# Fitting a nanobody to an ArnR1-like winged helix protein

The site on this ArnR1-like winged helix-turn-helix domain-containing protein from Capnocytophaga poses a mixed chemical problem. Its helices and loops set leucines and tyrosines among lysines and carboxylates, so a binder has to cover nonpolar surface without stripping water from charges it cannot compensate.

The target sequence: MLLEEKIYLLQLIRDVNKGEEVSIPSIDRRIIRKYPEIIYQGKLKMYLSDLEEEGYLAFVDAITLQLTQKGKDCLTLYKPQQE

The starting nanobody (VHH): QVQLVESGGGSVQAGGSLRLSCAASGNTFSIFAMGWFRQAPGKEREGVAALRIGDGITYYADSVKGRFTVSLDNAKNTVYLQMNSLKPEDTALYYCAALTDRYDRTYDEDIPDFYWGQGTQVTVSA

The predicted pose of the binder on its target:
Amino acid sequence: MLLEEKIYLLQLIRDVNKGEEVSIPSIDRRIIRKYPEIIYQGKLKMYLSDLEEEGYLAFVDAITLQLTQKGKDCLTLYKPQQE
Amino acid sequence: QVQLVESGGGSVQAGGSLRLSCAASGNTFSIFAMGWFRQAPGKEREGVAALRIGDGITYYADSVKGRFTVSLDNAKNTVYLQMNSLKPEDTALYYCAALTDRYDRTYDEDIPDFYWGQGTQVTVSA
Repeated sequence: MLLEEKIYLLQLIRDVNKGEEVSIPSIDRRIIRKYPEIIYQGKLKMYLSDLEEEGYLAFVDAITLQLTQKGKDCLTLYKPQQE
Repeated sequence: QVQLVESGGGSVQAGGSLRLSCAASGNTFSIFAMGWFRQAPGKEREGVAALRIGDGITYYADSVKGRFTVSLDNAKNTVYLQMNSLKPEDTALYYCAALTDRYDRTYDEDIPDFYWGQGTQVTVSA
């Protein structure tokens, strides 16, 4: 997983539900538009599991995600230059 | 592995200045962003300022824009936070943080890609 893909996934999860619980179906179409290969090559579940293992997010259930504080801090440190 | 050591905290009166330092050691070539967070008693930790190593782009929280400046000394692997026009609400424990690139296959799964310093206290009296 590239750094830019990691940052995008974390940012998407933060933004879709303001850092609350986020369902995987609720973000799927946004991922297809930006990084279609993640979806069409079946990489999304592996990438999300890697992010959980690294401590950036947690699965609340099989399809529901939540950012950890580490995930929020990562986005704070590596912000895009736009406001 | 990356180690971060903060210094420069202390007590000042409102309107004063302090300069925090964060020296990085270890595998510093993998660092691509460094910055500062703070946490006041009873509050959530918040981001203060950040600097991207590769392109030099900086970020500042709205509450500190125009008063704080983050900078980098590449020769010393050290990031600074210059804090001017300090206010009592700036009182907090200030943490340095670093984000590393885990792009290389030599990554160990147990090696974290986000590092914290120990924190340095800043106290601003009215």

Nothing here is measured: the structures are predicted, and each outcome comes from comparing how favorably the modelled interfaces are rated. Residues are numbered sequentially along each chain, not by an antibody scheme. At each step a script mutates the parent sequence, meaning the best nanobody so far.

## Step 1: Ala50Met

Ala50Met, in CDR2, makes computed binding go down. Methionine is much longer than alanine, but neither this variant nor the starting nanobody has a reliable placement on the target, so contacts cannot explain the difference. The parent sequence stands.

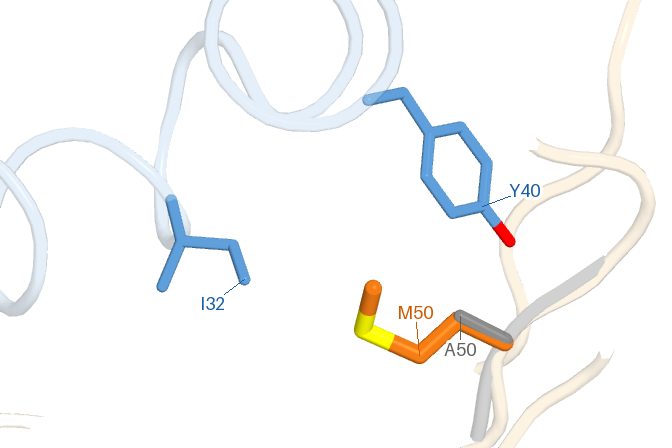
Ala50Met with target Ile32 and Tyr40, the old binder overlaid on the new pose, showing the old side chain in gray, the new in orange and target residues in blue. Here and below, any dashes link polar atoms that lie close in one sampled model; some don't hold up in repeat predictions, and the text doesn't count them.

## Step 2: Tyr59His

Tyr59His, also in CDR2, is expected to enhance affinity and is carried forward. The nanobody now settles into a defined position, with His59 against target Pro80. The smaller ring may suit this target loop better, though there is no trustworthy tyrosine geometry to compare it with.

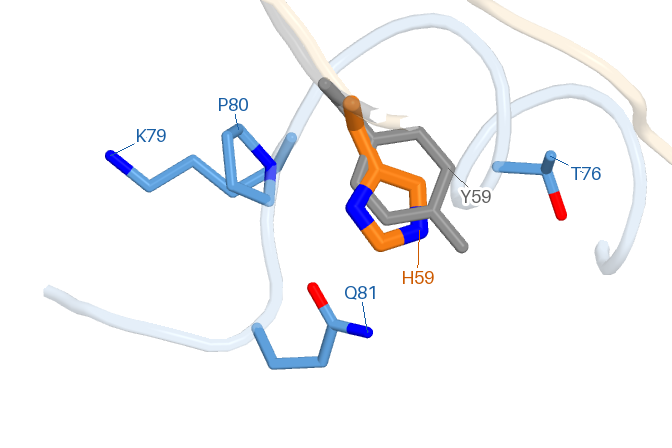
Tyr59His with target Thr76, Lys79, Pro80 and Gln81.

## Step 3: Ala50Met

Repeated on the His59 background, Ala50Met again lowers computed binding. In the parent sequence Ala50 lies against target Leu77, whereas with methionine the placement becomes uncertain. Probably there is room for a methyl group and little more.

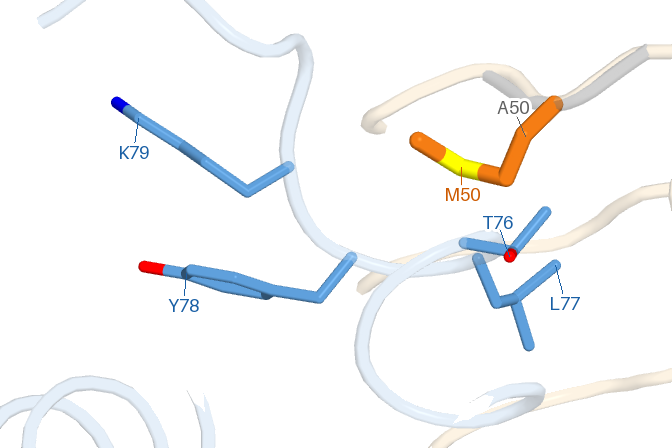
Ala50Met overlaid on the earlier pose, with target Thr76, Leu77, Tyr78 and Lys79.

## Step 4: Ala33Leu

In CDR1, Ala33Leu is expected to reduce affinity. Ala33 also contacts target Leu77, and the leucine variant cannot be docked convincingly. Since both side chains are nonpolar, size is the likely problem, and alanine stays.

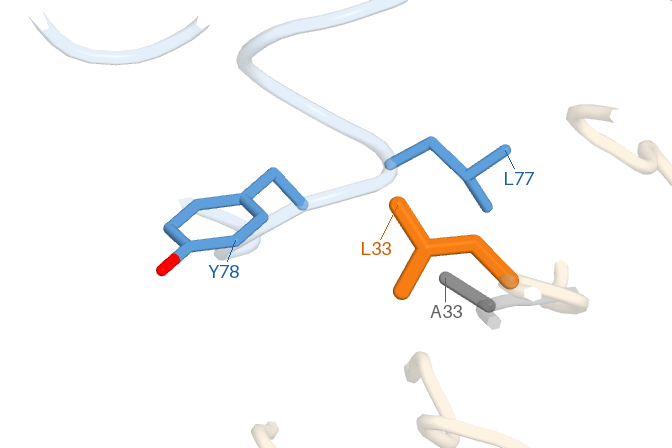
Ala33Leu with target Leu77 and Tyr78.

## Step 5: Phe114Arg

With Phe114Arg, in CDR3, computed binding goes down sharply. The phenyl ring rests on target Asp73, Cys74 and Leu77, and arginine leaves no dependable complex. Arginine could in principle pair with the aspartate, but nonpolar coverage seems to matter more here.

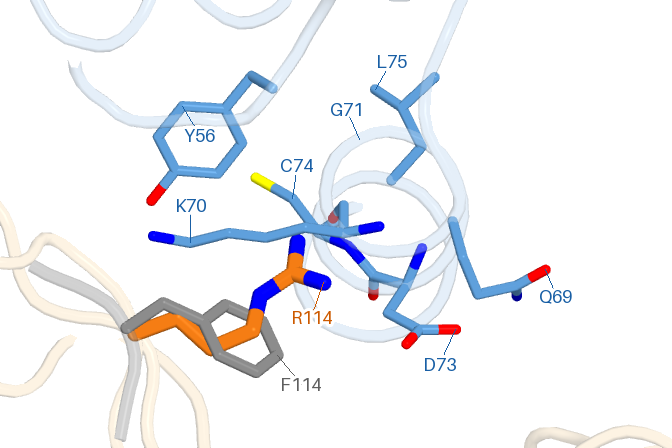
Phe114Arg overlaid on the earlier pose, with target Tyr56, Lys70, Asp73 and Cys74.

## Step 6: Gly35Glu

Gly35Glu, at the end of CDR1, is expected to reduce affinity greatly. Gly35 just grazes target Leu77, and with glutamate the binding mode is unresolved. A carboxylate here would plausibly be both crowded and poorly solvated, and glycine is retained.

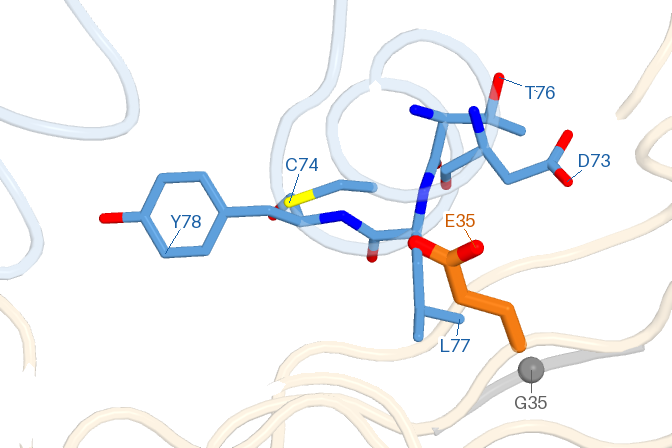
Gly35Glu overlaid on the earlier pose, with target Asp73, Cys74 and Leu77.

## Step 7: Glu109Arg

Glu109Arg reverses a charge in CDR3, and computed binding goes up substantially. Glutamate has no persistent partner, while arginine lies against target Asp50 and forms salt bridges with it and Glu53. Matching this acidic helix is the likely benefit.

The surroundings adjust too. Binder Phe32 reaches target Ile7, binder Ile111 meets target Glu54, and binder Asp110 gains a backbone hydrogen bond with target Lys6. Binder Asp113 gives up its salt bridge to that lysine and its hydrogen bond to target Tyr56. Arg109 joins the parent sequence.

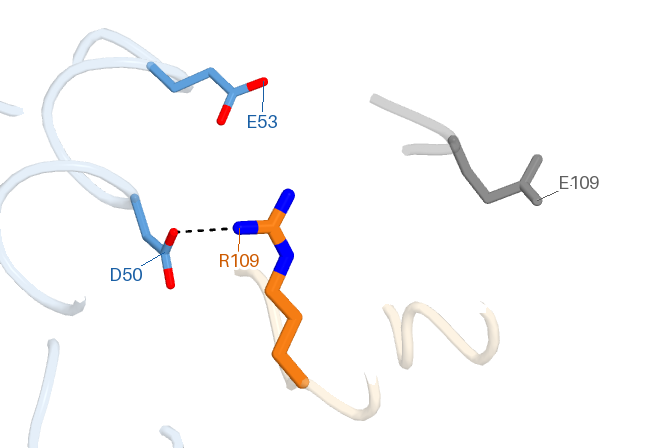
Glu109Arg with target Asp50 and Glu53, the old binder overlaid on the new pose.

## Step 8: Phe32Leu, Gly35Arg, Asp101Tyr, Arg109Lys

Phe32Leu and Gly35Arg in CDR1, with Asp101Tyr and Arg109Lys in CDR3, send computed binding far down. In the parent sequence, Phe32 touches target Leu3, Ile7 and Tyr78, and Asp101 touches the same Leu3. The variant has no credible placement. Arginine crowding target Leu77 is a reasonable suspicion, but the mutations cannot be separated, and none is kept.

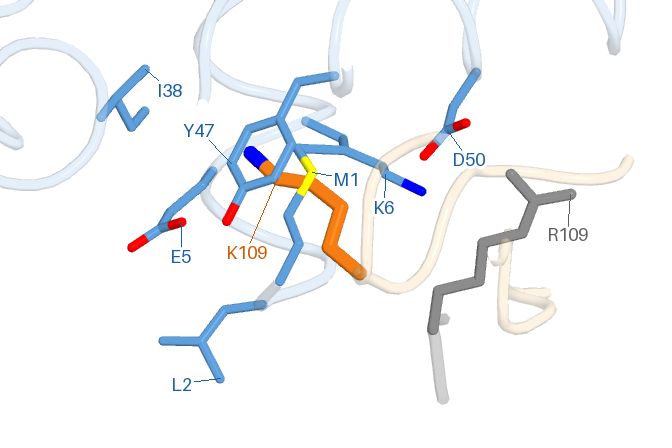
Arg109Lys overlaid on the earlier pose, with target Leu2, Glu5, Lys6 and Asp50.

## Step 9: Gly35Leu, His59Tyr, Asp101Ser, Phe114Gly

Together, Gly35Leu, His59Tyr, Asp101Ser and Phe114Gly are expected to reduce affinity severely. The set adds bulk near target Leu77, removes the ring that covers it, shortens a contact with target Leu3 and undoes step 2. No well-defined complex results, and any of these changes could contribute.

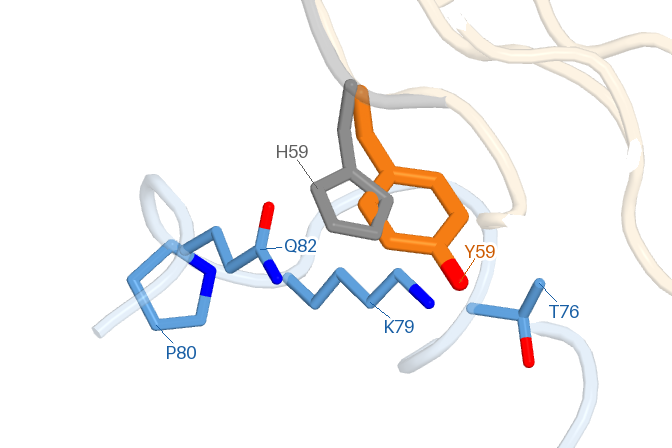
His59Tyr overlaid on the earlier pose, with target Thr76, Lys79, Pro80 and Gln82.

## Step 10: His59Tyr, Asp101Glu, Arg102Gly, Arg109Glu

Combining His59Tyr, Asp101Glu, Arg102Gly and Arg109Glu lowers computed binding. The nanobody shifts, with Tyr59 against target Pro80 and Gln81, and Glu101 maintaining the contact with target Leu3. Binder position 102 loses its salt bridge to target Glu54, and position 109 loses those to Asp50 and Glu53. Poorer charge pairing is a plausible cause, though not an isolated one. The parent sequence stands.

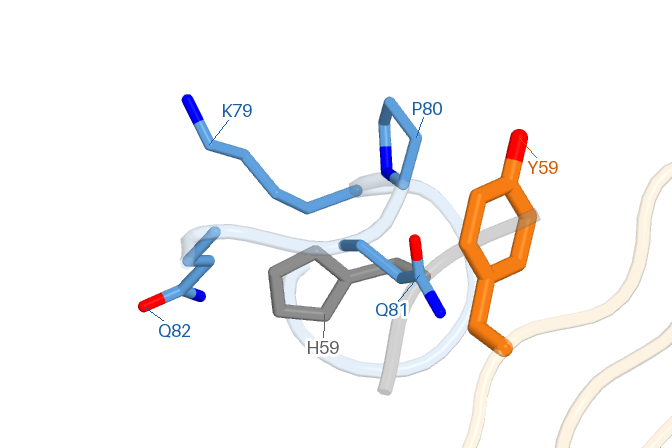
His59Tyr with target Lys79, Pro80, Gln81 and Gln82.

## Step 11: Ile111Leu

Ile111Leu, in CDR3, is expected to reduce affinity. Isoleucine contacts target Glu54, and leucine contacts both Glu54 and Asp50. The contacts do not explain the loss, which is a reminder that touching more residues need not mean fitting better. Isoleucine stays.

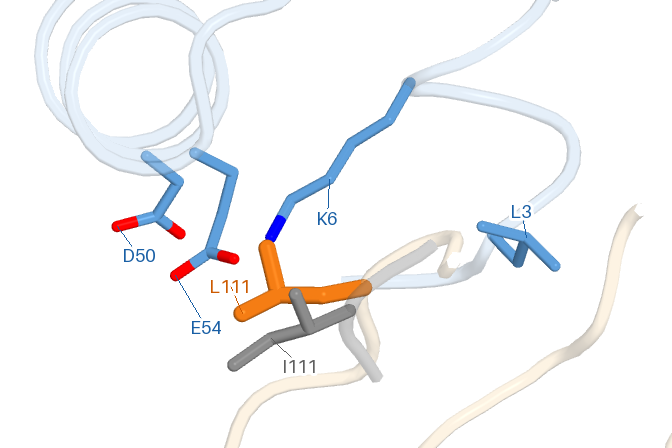
Ile111Leu with target Leu3, Lys6, Asp50 and Glu54.

## Step 12: Pro112Leu

Pro112Leu, next along CDR3, leaves computed binding about level and is not adopted. Proline sits against target Leu3 and Tyr56, with a backbone hydrogen bond to the tyrosine. Leucine keeps both Tyr56 interactions and adds a backbone hydrogen bond to target Glu54, but leaves Leu3. Binder Phe32 also loses target Ile7, and binder Arg102 its salt bridge to Glu54, so gains and losses may cancel.

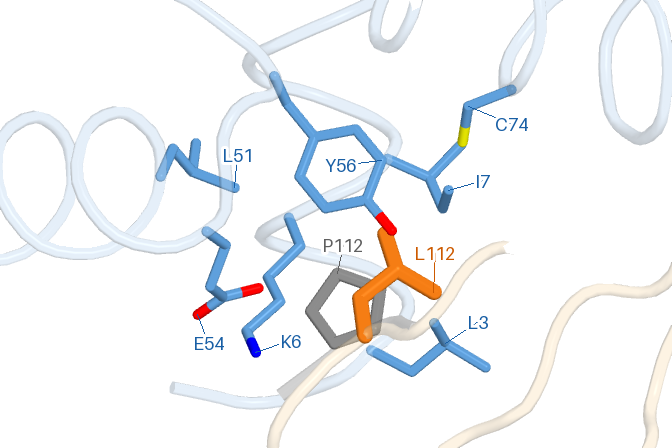
Pro112Leu with target Leu3, Lys6, Glu54 and Tyr56.

## Step 13: Ala33Tyr

With Ala33Tyr, computed binding goes down steeply. Alanine's contact with target Leu77 gives way to an uncertain arrangement. Tyrosine costs more than leucine does in step 4, which fits a size limit, although the backgrounds differ.

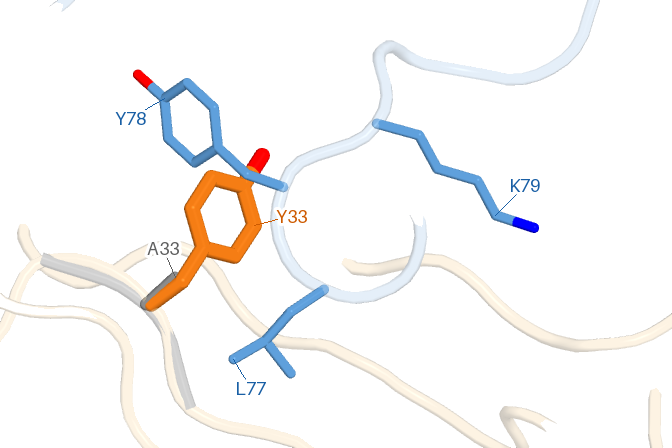
Ala33Tyr overlaid on the earlier pose, with target Leu77, Tyr78 and Lys79.

## Step 14: Phe32Lys, Gly35Tyr, Arg109Lys, Asp110Asn

Phe32Lys, Gly35Tyr, Arg109Lys and Asp110Asn are jointly expected to reduce affinity by a wide margin. All the original residues meet the target, Asp110 at Leu3 and Lys6, but the variant's model is too uncertain to assign contacts. Once more a bulky side chain replaces Gly35, though its share of the loss is unknown. The set is discarded.

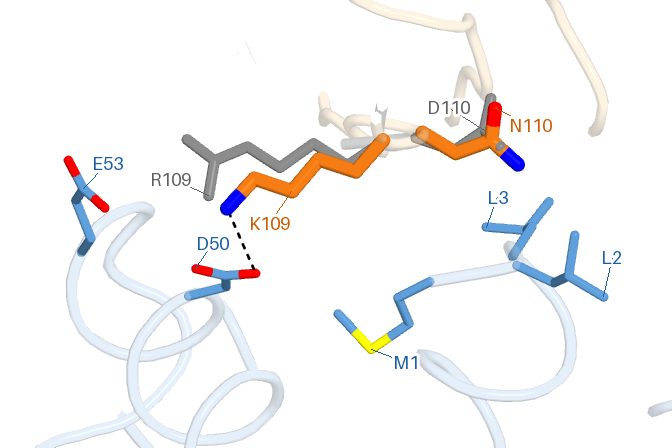
Arg109Lys and Asp110Asn with target Leu2, Leu3, Asp50 and Glu53.

## Step 15: Phe114Val

Phe114Val brings a large drop in computed binding. Where phenylalanine covers target Asp73, Cys74 and Leu77, valine only brushes Tyr56 and Leu77. Binder Phe37 gains contact with that leucine and binder Arg52 hydrogen bonds to the backbone of target Lys79, without making up the loss. Position 114 apparently needs reach as well as hydrophobicity.

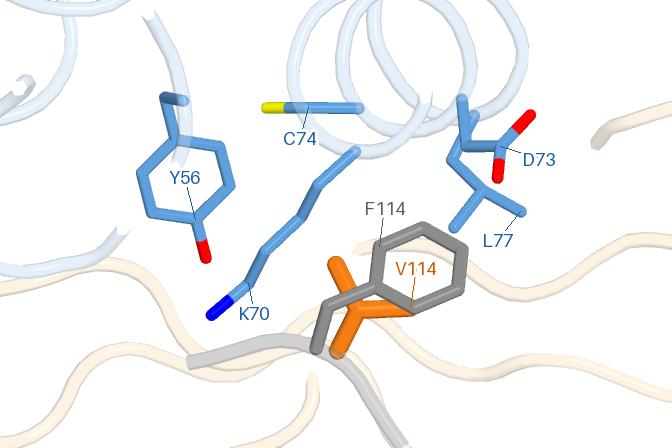
Phe114Val with target Tyr56, Asp73, Cys74 and Leu77.

## Step 16: Asp110Glu

Asp110Glu, in CDR3, is expected to enhance affinity and enters the parent sequence. Both residues contact target Leu3 and make a backbone hydrogen bond with target Lys6. Glutamate carries the same charge one methylene farther out, but the unchanged contacts leave the gain unexplained.

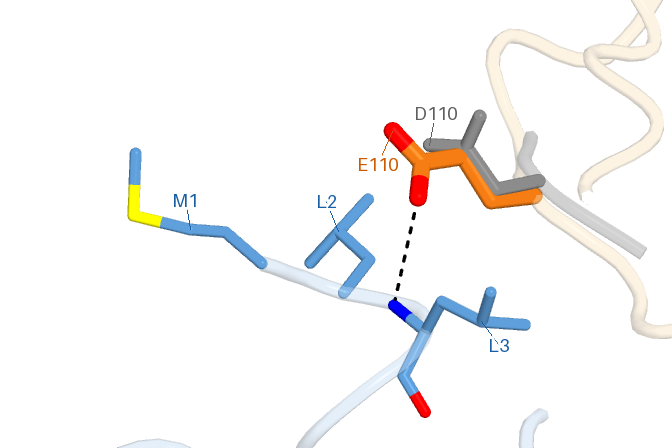
Asp110Glu with target Met1, Leu2 and Leu3.

## Step 17: Pro112Leu

On the Glu110 background, Pro112Leu makes computed binding go down. The exchanges of step 12 recur, and binder Glu110 also loses contact with target Leu3. That additional loss may tip the balance, and proline is retained.

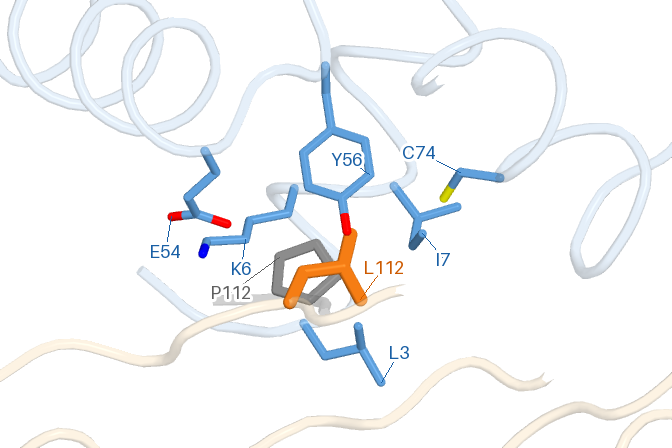
Pro112Leu with target Leu3, Ile7, Glu54 and Tyr56.

## Step 18: Phe32Arg, Arg52Lys, Tyr107Arg, Pro112Leu

With Phe32Arg, Arg52Lys, Tyr107Arg and Pro112Leu, spread over all three CDRs, computed binding goes up, and the whole set is kept. Binder Tyr107 has no lasting contact, but Arg107 forms salt bridges with target Asp50, Glu53 and Glu54, despite approaching the positive Lys6. Binder Lys52 keeps the contact with target Tyr78 and now lies along Lys79, hydrogen bonding to its backbone. Binder Arg32 holds target Leu3 and Tyr78 but lets go of Ile7.

This time binder Leu112 retains target Leu3 and Tyr56 and adds Lys6. Binder Arg102 again loses target Glu54, but Arg107 now pairs with that carboxylate, which may make the leucine tolerable. No single mutation can be given the credit.

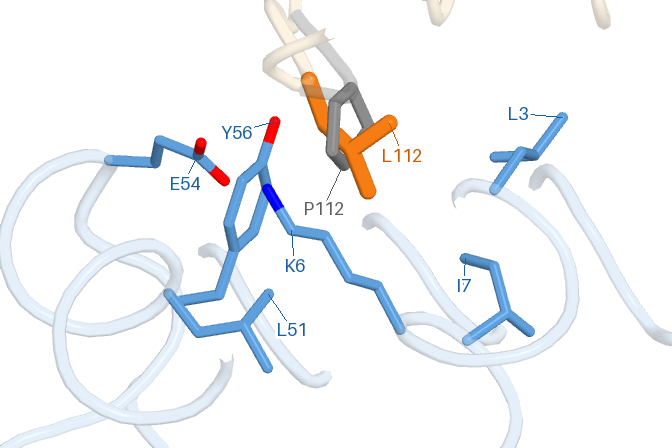
Pro112Leu with target Leu3, Lys6, Leu51, Glu54 and Tyr56.

## Step 19: Gly35His

Gly35His is expected to reduce affinity drastically. Glycine's glancing contact with target Leu77 is replaced by a complex that cannot be positioned reliably. Acidic, basic, aliphatic and aromatic replacements all accompany large losses here, and glutamate and histidine each cause one alone, so lack of space is the simplest inference.

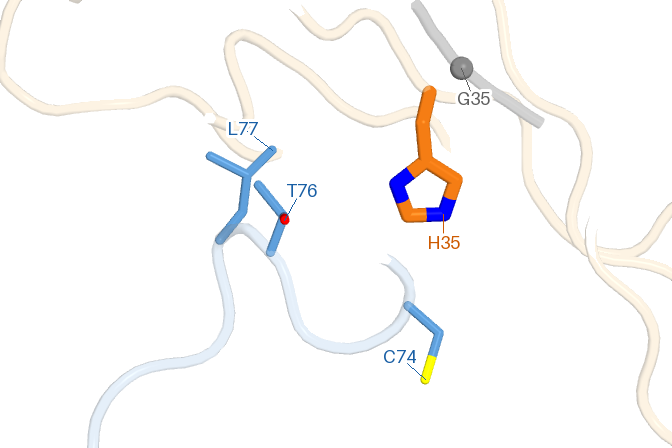
Gly35His with target Cys74, Thr76 and Leu77.

## The resulting design

The best design is that of step 18, carrying Phe32Arg, Arg52Lys, Tyr59His, Tyr107Arg, Glu109Arg, Asp110Glu and Pro112Leu. Its computed binding is far above that of the start, and its interface is predicted with confidence.

Its sequence: QVQLVESGGGSVQAGGSLRLSCAASGNTFSIRAMGWFRQAPGKEREGVAALKIGDGITHYADSVKGRFTVSLDNAKNTVYLQMNSLKPEDTALYYCAALTDRYDRTRDREILDFYWGQGTQVTVSA

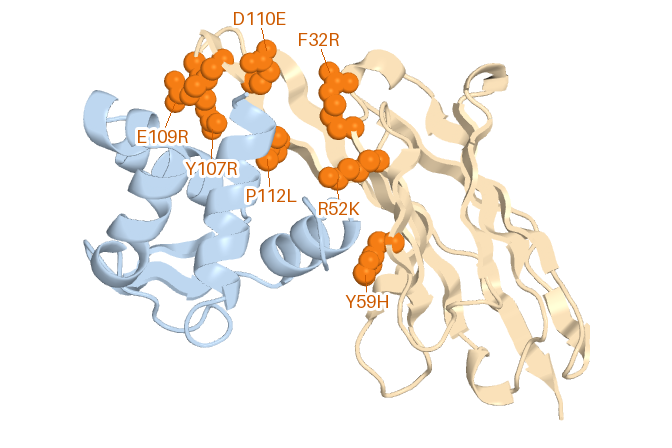
The final complex, with the target pale blue, the binder pale orange and side chains that differ from the start as orange spheres.

## What this target wants from a binder

The predictions favor a close nonpolar fit around target Leu77. Binder Ala33, Gly35 and Ala50 do best left small, while position 114 prefers its large aromatic ring to either valine or arginine. Binder Phe37, Ala97 and Leu99 complete this patch, and framework Arg45 and Trp116 engage target Asp73, though none of these is tested by mutation.

They also favor positive charge facing target Asp50, Glu53 and Glu54. Binder Arg109 has the clearest support, while Arg107 is supported only as part of a set. Lysine at 109 appears only alongside Gly35 replacements, so its merit remains open.

Elsewhere on the binder, the models prefer histidine to tyrosine at 59, glutamate to aspartate at 110 and isoleucine to leucine at 111. Position 112 does best when it touches both target Leu3 and Tyr56, which proline does and leucine manages only in combination. The changes they most clearly disfavor are adding bulk at the small positions around target Leu77, removing the binder's Phe114 ring, and placing an acid at binder position 109.